Fitting a nanobody to a Trm112p-like protein

The site on the Trm112p-like protein from Eutetramitia posed a problem of mixed chemistry. Its helices and loops presented methionine, leucine and other nonpolar side chains, which favor burial, alongside arginines and backbone groups, which need polar partners when they lose contact with water. A binder, here a 114-residue nanobody, had to accommodate both.

Target sequence: MRLLVHNMMCCLKCESFPLKIEATEVENEEQDENKEFILNVLQRIDYDALKSAASNLSIEGLPESLPENVGENEAAMKSLHKLLLELQVRNGELVCTNPSCGRRYPIKDRIPNMVLRDDEVSELKK

Starting nanobody sequence: DVQLQESGGGLVQAGGSLRLSCAASGSVDSFDFMGWWRQAPGKEREFVARIFIGGYTNLADSVKGRFTISIDSAENTLALQMNRLKPEDTAVYYCFAFRFGKYWGQGTQVTVSS

All structures and binding outcomes described here were computed, and none was measured. Residues are numbered sequentially along each chain, without an antibody numbering scheme.

The starting nanobody used all three binding loops. In CDR1, Asp32 formed a salt bridge with target Arg2, and Phe33 touched target Met8. In CDR2, Phe52, Ile53 and Tyr56 covered nonpolar side chains. In CDR3, Phe98 and Phe100 met target Phe37, while Arg99 and Lys102 lay near target Arg2 and Arg44, respectively.

The first variant combined D32E and G54R, and computed binding fell sharply. Glutamate lengthened the acid paired with target Arg2, while arginine added bulk where Gly54 had formed a backbone hydrogen bond with target Met114. Either could have disturbed the fit, but no reliable bound structure emerged.

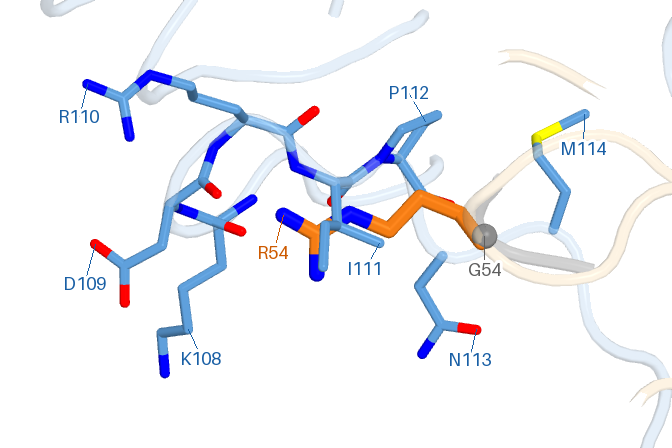
G54R is laid onto the earlier pose, with the old residue gray, the new one orange and target residues, including Ile111 and Met114, blue. The close-ups each come from a single predicted structure, whose polar contacts are dashed; the description keeps to bonds found in a majority of the models.

G54F with K102L was also much less likely to bind than the start, by the model. Leucine removed a positive charge near target Arg44, yet the nanobody found no dependable position. Phenylalanine may have crowded the backbone approach to target Met114.

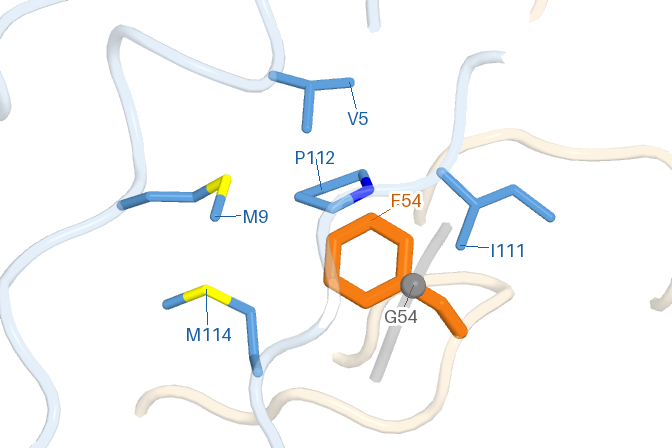
G54F is shown with target Val5, Met9, Ile111 and Met114.

Y56H with F100V was predicted to be severely damaging. Tyr56 had touched target Met9, Cys10, Leu12 and Met114, and Phe100 had rested against target Arg2, Gln31, Phe37 and Leu85. Shrinking both probably sacrificed packing in two loops, though the new arrangement was uncertain.

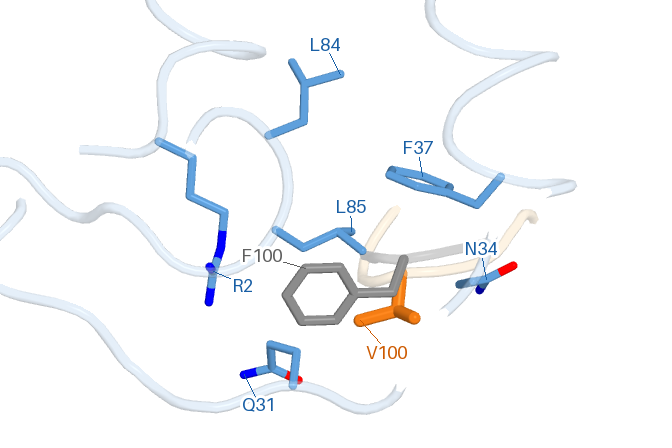
F100V is overlaid on the earlier pose near target Arg2, Gln31, Phe37 and Leu85.

With G54M and F100N, the modelled interaction became far weaker, and no convincing complex formed. Methionine demanded room beside target Met114, while asparagine brought a polar amide to the partly nonpolar surroundings of Phe100. Their effects could not be separated, and the start remained the best design so far.

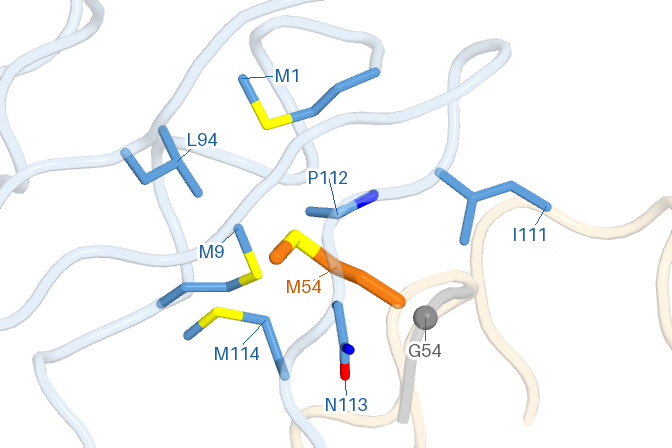
G54M is placed on the earlier pose beside target Met9, Ile111 and Met114.

The next variant carried F100L and K102E, and computed binding went up. Leu100 kept contact with target Arg2, Gln31 and Leu85 but gave up Phe37. Where Lys102 had faced the like charge of target Arg44, Glu102 formed a salt bridge. Turning repulsion into attraction was a plausible source of the gain, although leucine may have contributed. Both changes were carried forward.

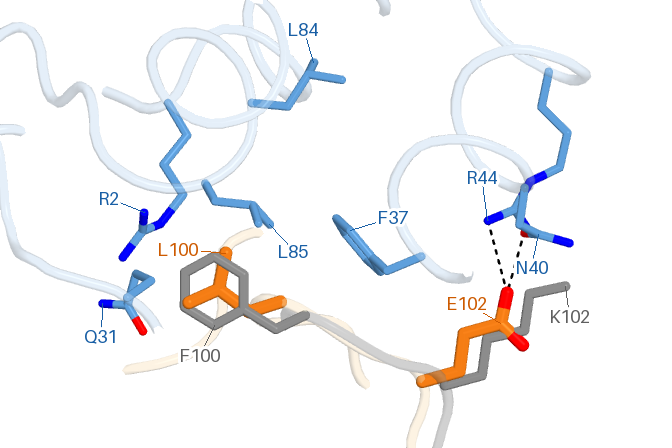
F100L and K102E appear with target Arg2, Phe37, Arg44 and Leu85.

Y56S with E102P greatly weakened the modelled interaction relative to this new best design, leaving no trustworthy pose. Serine was probably too short to reproduce the packing of Tyr56 or its hydrogen bond to the target Cys10 backbone. Proline removed the charge paired with target Arg44 and may also have distorted CDR3.

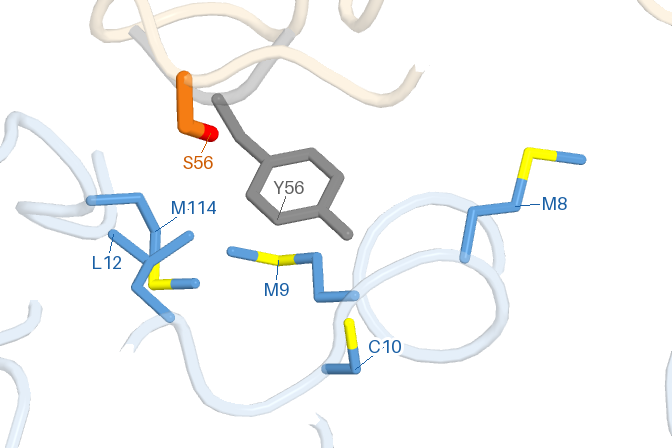
Y56S is shown among target Met9, Cys10, Leu12 and Met114.

F52V, made alone, was predicted to be advantageous. Valine touched target Val5 and Met8 as phenylalanine had, and the neighboring binder residue Ile53 regained a contact with Val5. The smaller side chain may have let CDR2 settle more comfortably against the helix. This change joined the best design so far.

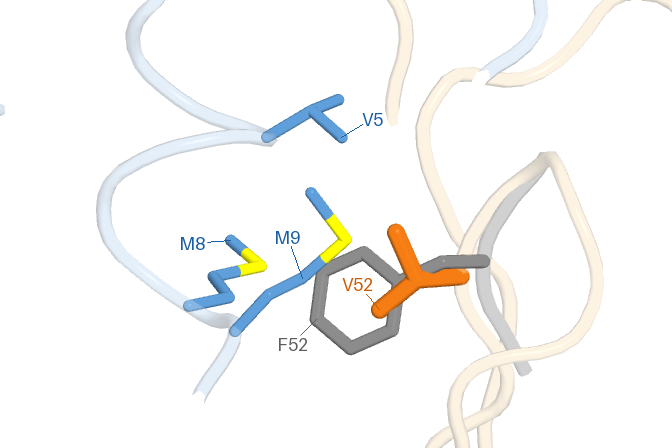
F52V is shown beside target Val5, Met8 and Met9.

With Y56L alone, computed binding went down. Leucine still reached target Met9 but lost Cys10, Leu12 and Met114, along with the hydrogen bond to the Cys10 backbone. Binder Val52 also slipped off target Val5. Nonpolar character was apparently insufficient here without tyrosine's reach and hydroxyl group, and Tyr56 stayed.

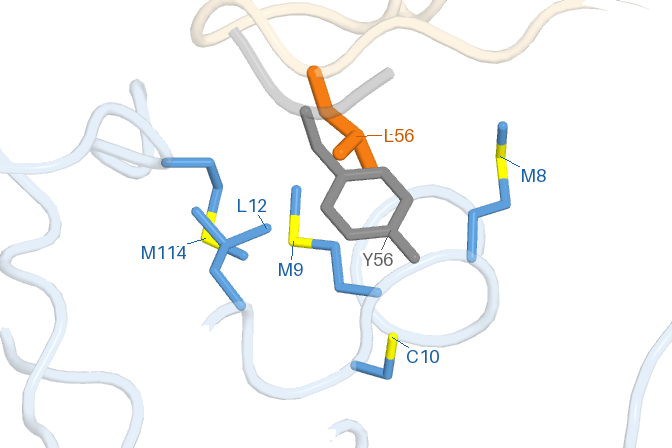
Y56L appears with target Met9, Cys10, Leu12 and Met114.

Pairing R50Y with G54R made the nanobody far less likely to bind, by the model. Arg50 had only grazed target Met8, whereas Gly54 had bonded to the target Met114 backbone. No reliable pose remained to inspect, but another loss involving Gly54 suggested that large residues fitted poorly there.

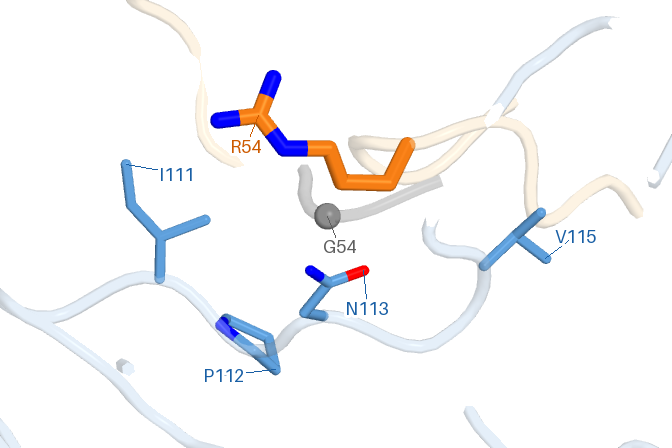
G54R is shown near target Ile111, Pro112, Asn113 and Val115.

R50I with L100V sent computed binding steeply down. Ile50 made fuller contact with target Met8, but Val100 touched target Gln31 in place of Arg2 and Leu85. Binder Asp32 and Ile53 also lost target Val5. Valine may have been too short, though the rearrangement extended well beyond it.

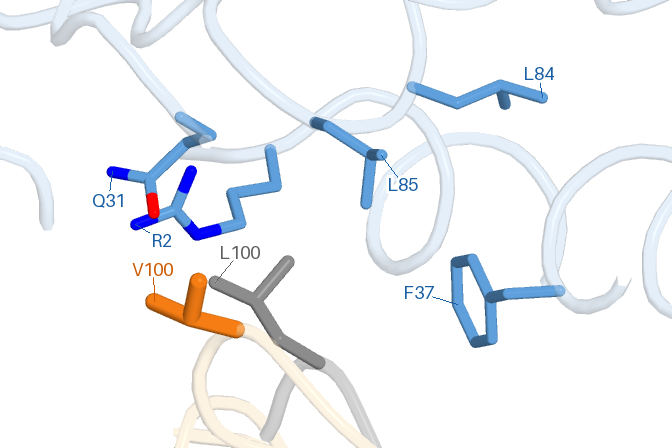
L100V is shown with target Arg2, Gln31 and Leu85.

F33Y with L100H was predicted to be strongly damaging. Tyr33 preserved the contact with target Met8, while His100 exchanged target Arg2 and Leu85 for Gln31. A polar ring may have substituted poorly for leucine, but a cost from the added hydroxyl at position 33 could not be excluded.

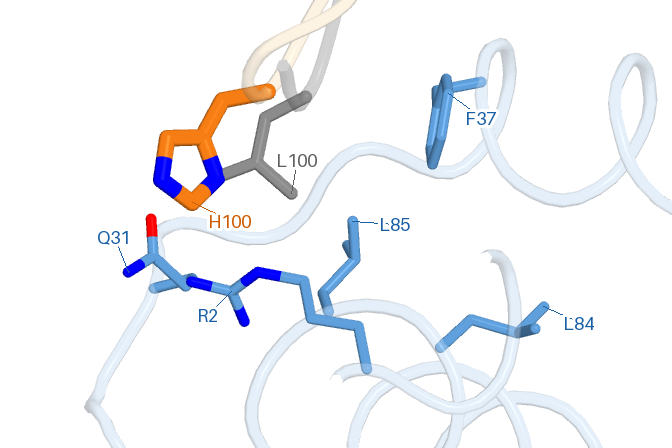
L100H appears among target Arg2, Gln31, Phe37 and Leu85.

The single change E102L weakened the modelled interaction. The salt bridge to target Arg44 disappeared, and leucine found no lasting contact of its own. This comparison suggested that the acid contributed something beyond merely removing the original lysine's positive charge, and Glu102 was retained.

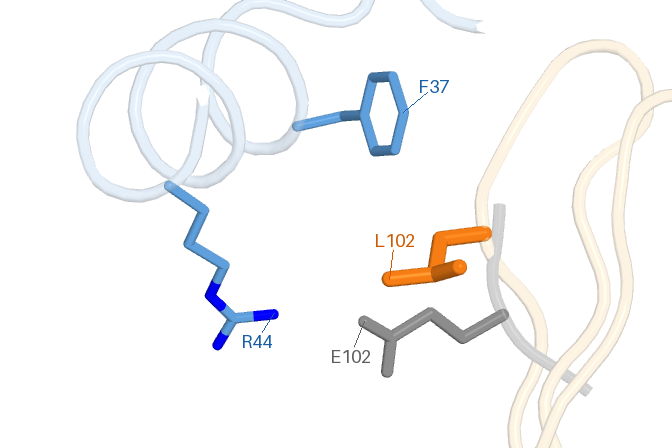
E102L is shown beside target Phe37 and Arg44.

After I53T and L100I, computed binding dropped far below that of the best design so far. Thr53 kept target Ile111 but lost Val5, and Ile100 kept target Arg2 but lost Leu85. Binder Val52 also separated from target Met8. Thinner nonpolar packing in both loops was a likely explanation.

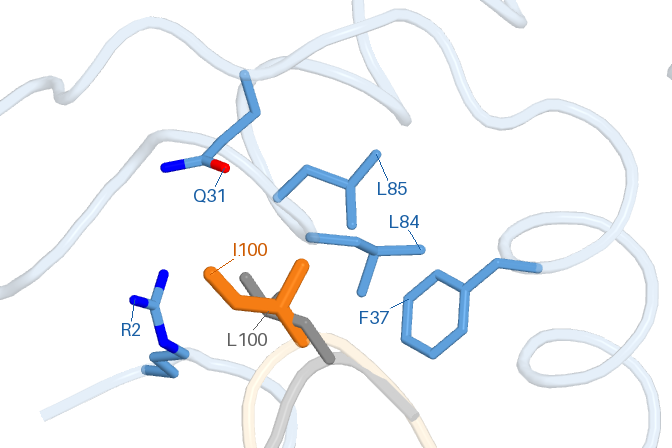
L100I is shown near target Arg2, Gln31 and Leu85.

D32V with Y56R was much less likely to bind, according to the model, which offered no dependable complex. Valine could not replace the salt bridge from Asp32 to target Arg2. Arginine introduced charge where Tyr56 had covered target Met9, Leu12 and Met114, so both changes plausibly mismatched their surroundings.

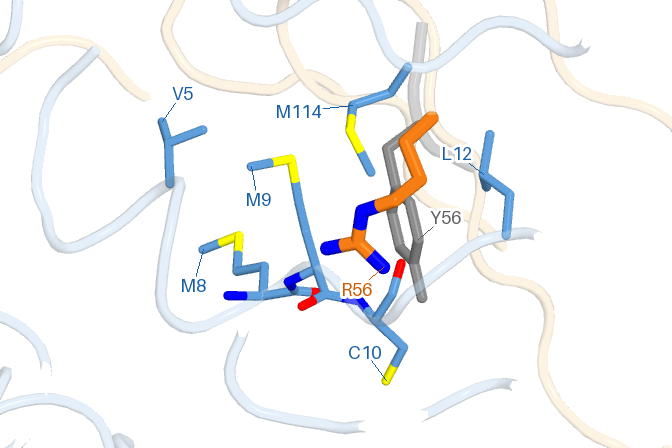
Y56R is superimposed on the earlier pose among target Met9, Cys10, Leu12 and Met114.

R50N with F98V strengthened the modelled interaction. Asn50, like arginine, only brushed target Met8, and Val98 kept target Phe37 while losing Leu4. The new contacts arose elsewhere: binder Asn58 hydrogen-bonded to the target Met8 backbone, the Leu100 backbone bonded to target Asn34, and Glu102 touched target Phe37. Meanwhile, Gly54 lost its bond to target Met114. The smaller side chains may have allowed the nanobody to reseat, though neither could be credited alone. Both were carried forward.

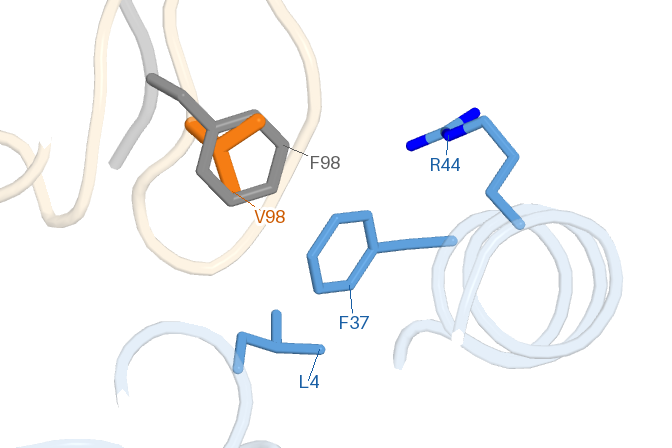
F98V appears with target Leu4, Phe37 and Arg44.

G54M with Y56W was predicted to be highly damaging to that design. Trp56 preserved tyrosine's contacts, including the hydrogen bond, and added target Tyr105. Met54 grazed target Met114 instead of Ile111 and Pro112, while binder Ile53 lost its packing against Ile111. These modest differences did not readily explain so large a decline.

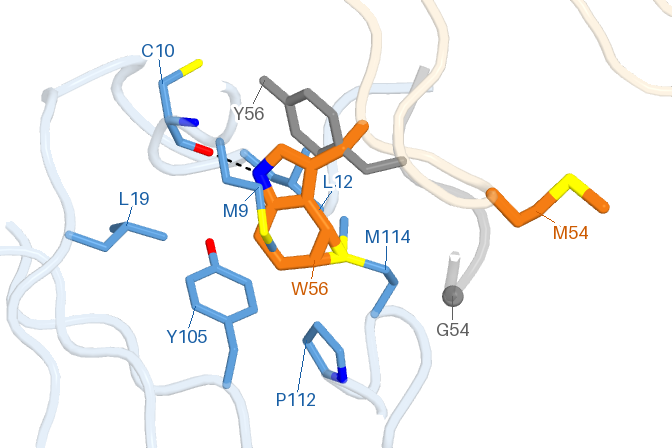
Y56W and G54M are shown with target Met9, Cys10, Tyr105 and Met114.

Combining Y56L and E102L lowered computed binding greatly and left the bound arrangement unresolved. Each had been unfavorable alone. Together they removed the groups that bonded to target Cys10 and Arg44, probably loosening both CDR2 and CDR3.

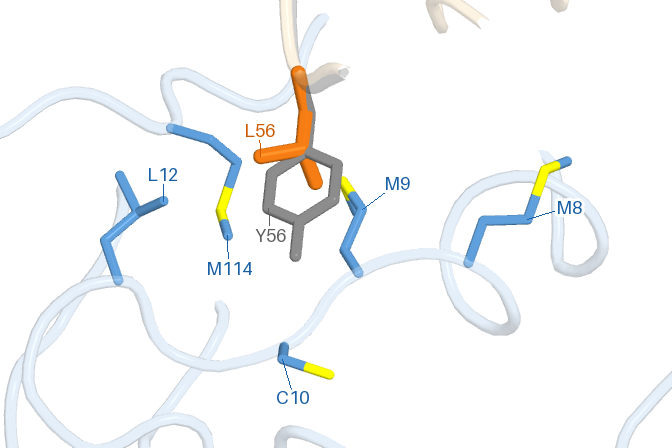
Y56L is laid onto the earlier pose beside target Met9, Cys10, Leu12 and Met114.

The best design overall carried R50N, F52V, F98V, F100L and K102E. Its predicted binding was far better than that of the start, and its interface was modelled with confidence.

Final nanobody sequence: DVQLQESGGGLVQAGGSLRLSCAASGSVDSFDFMGWWRQAPGKEREFVANIVIGGYTNLADSVKGRFTISIDSAENTLALQMNRLKPEDTAVYYCFAVRLGEYWGQGTQVTVSS

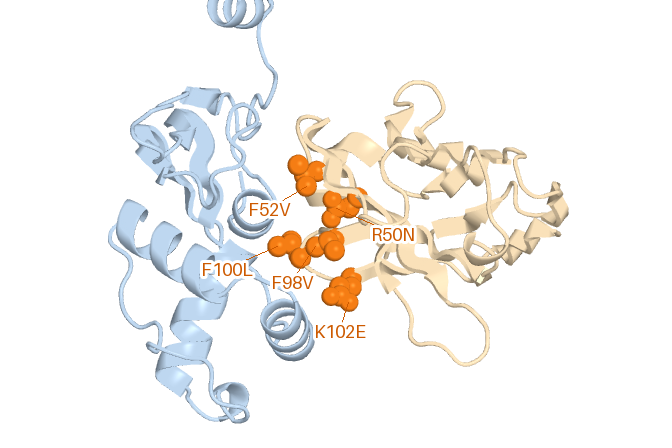
The whole final complex shows the target in pale blue and the binder in pale orange, with side chains that differ from the start as orange spheres.

The predictions favored compact nonpolar packing supported by well-placed acids. Single changes gave the clearest evidence: valine at binder position 52 against target Val5 and Met8, tyrosine at 56 spanning target Met9, Leu12 and Met114 while bonding to the Cys10 backbone, and glutamate at 102 opposite target Arg44. Paired changes gave more tentative support to Asp32 opposite target Arg2, Phe33 on target Met8, Ile53 against target Val5 and Ile111, Leu100 reaching target Arg2 and Leu85, and the smaller Asn50 and Val98 together. The predictions argued against replacing Tyr56 or removing the acid at 102. Less certainly, because these were never changed alone, they also disfavored bulk at Gly54 and polar or beta-branched side chains at position 100.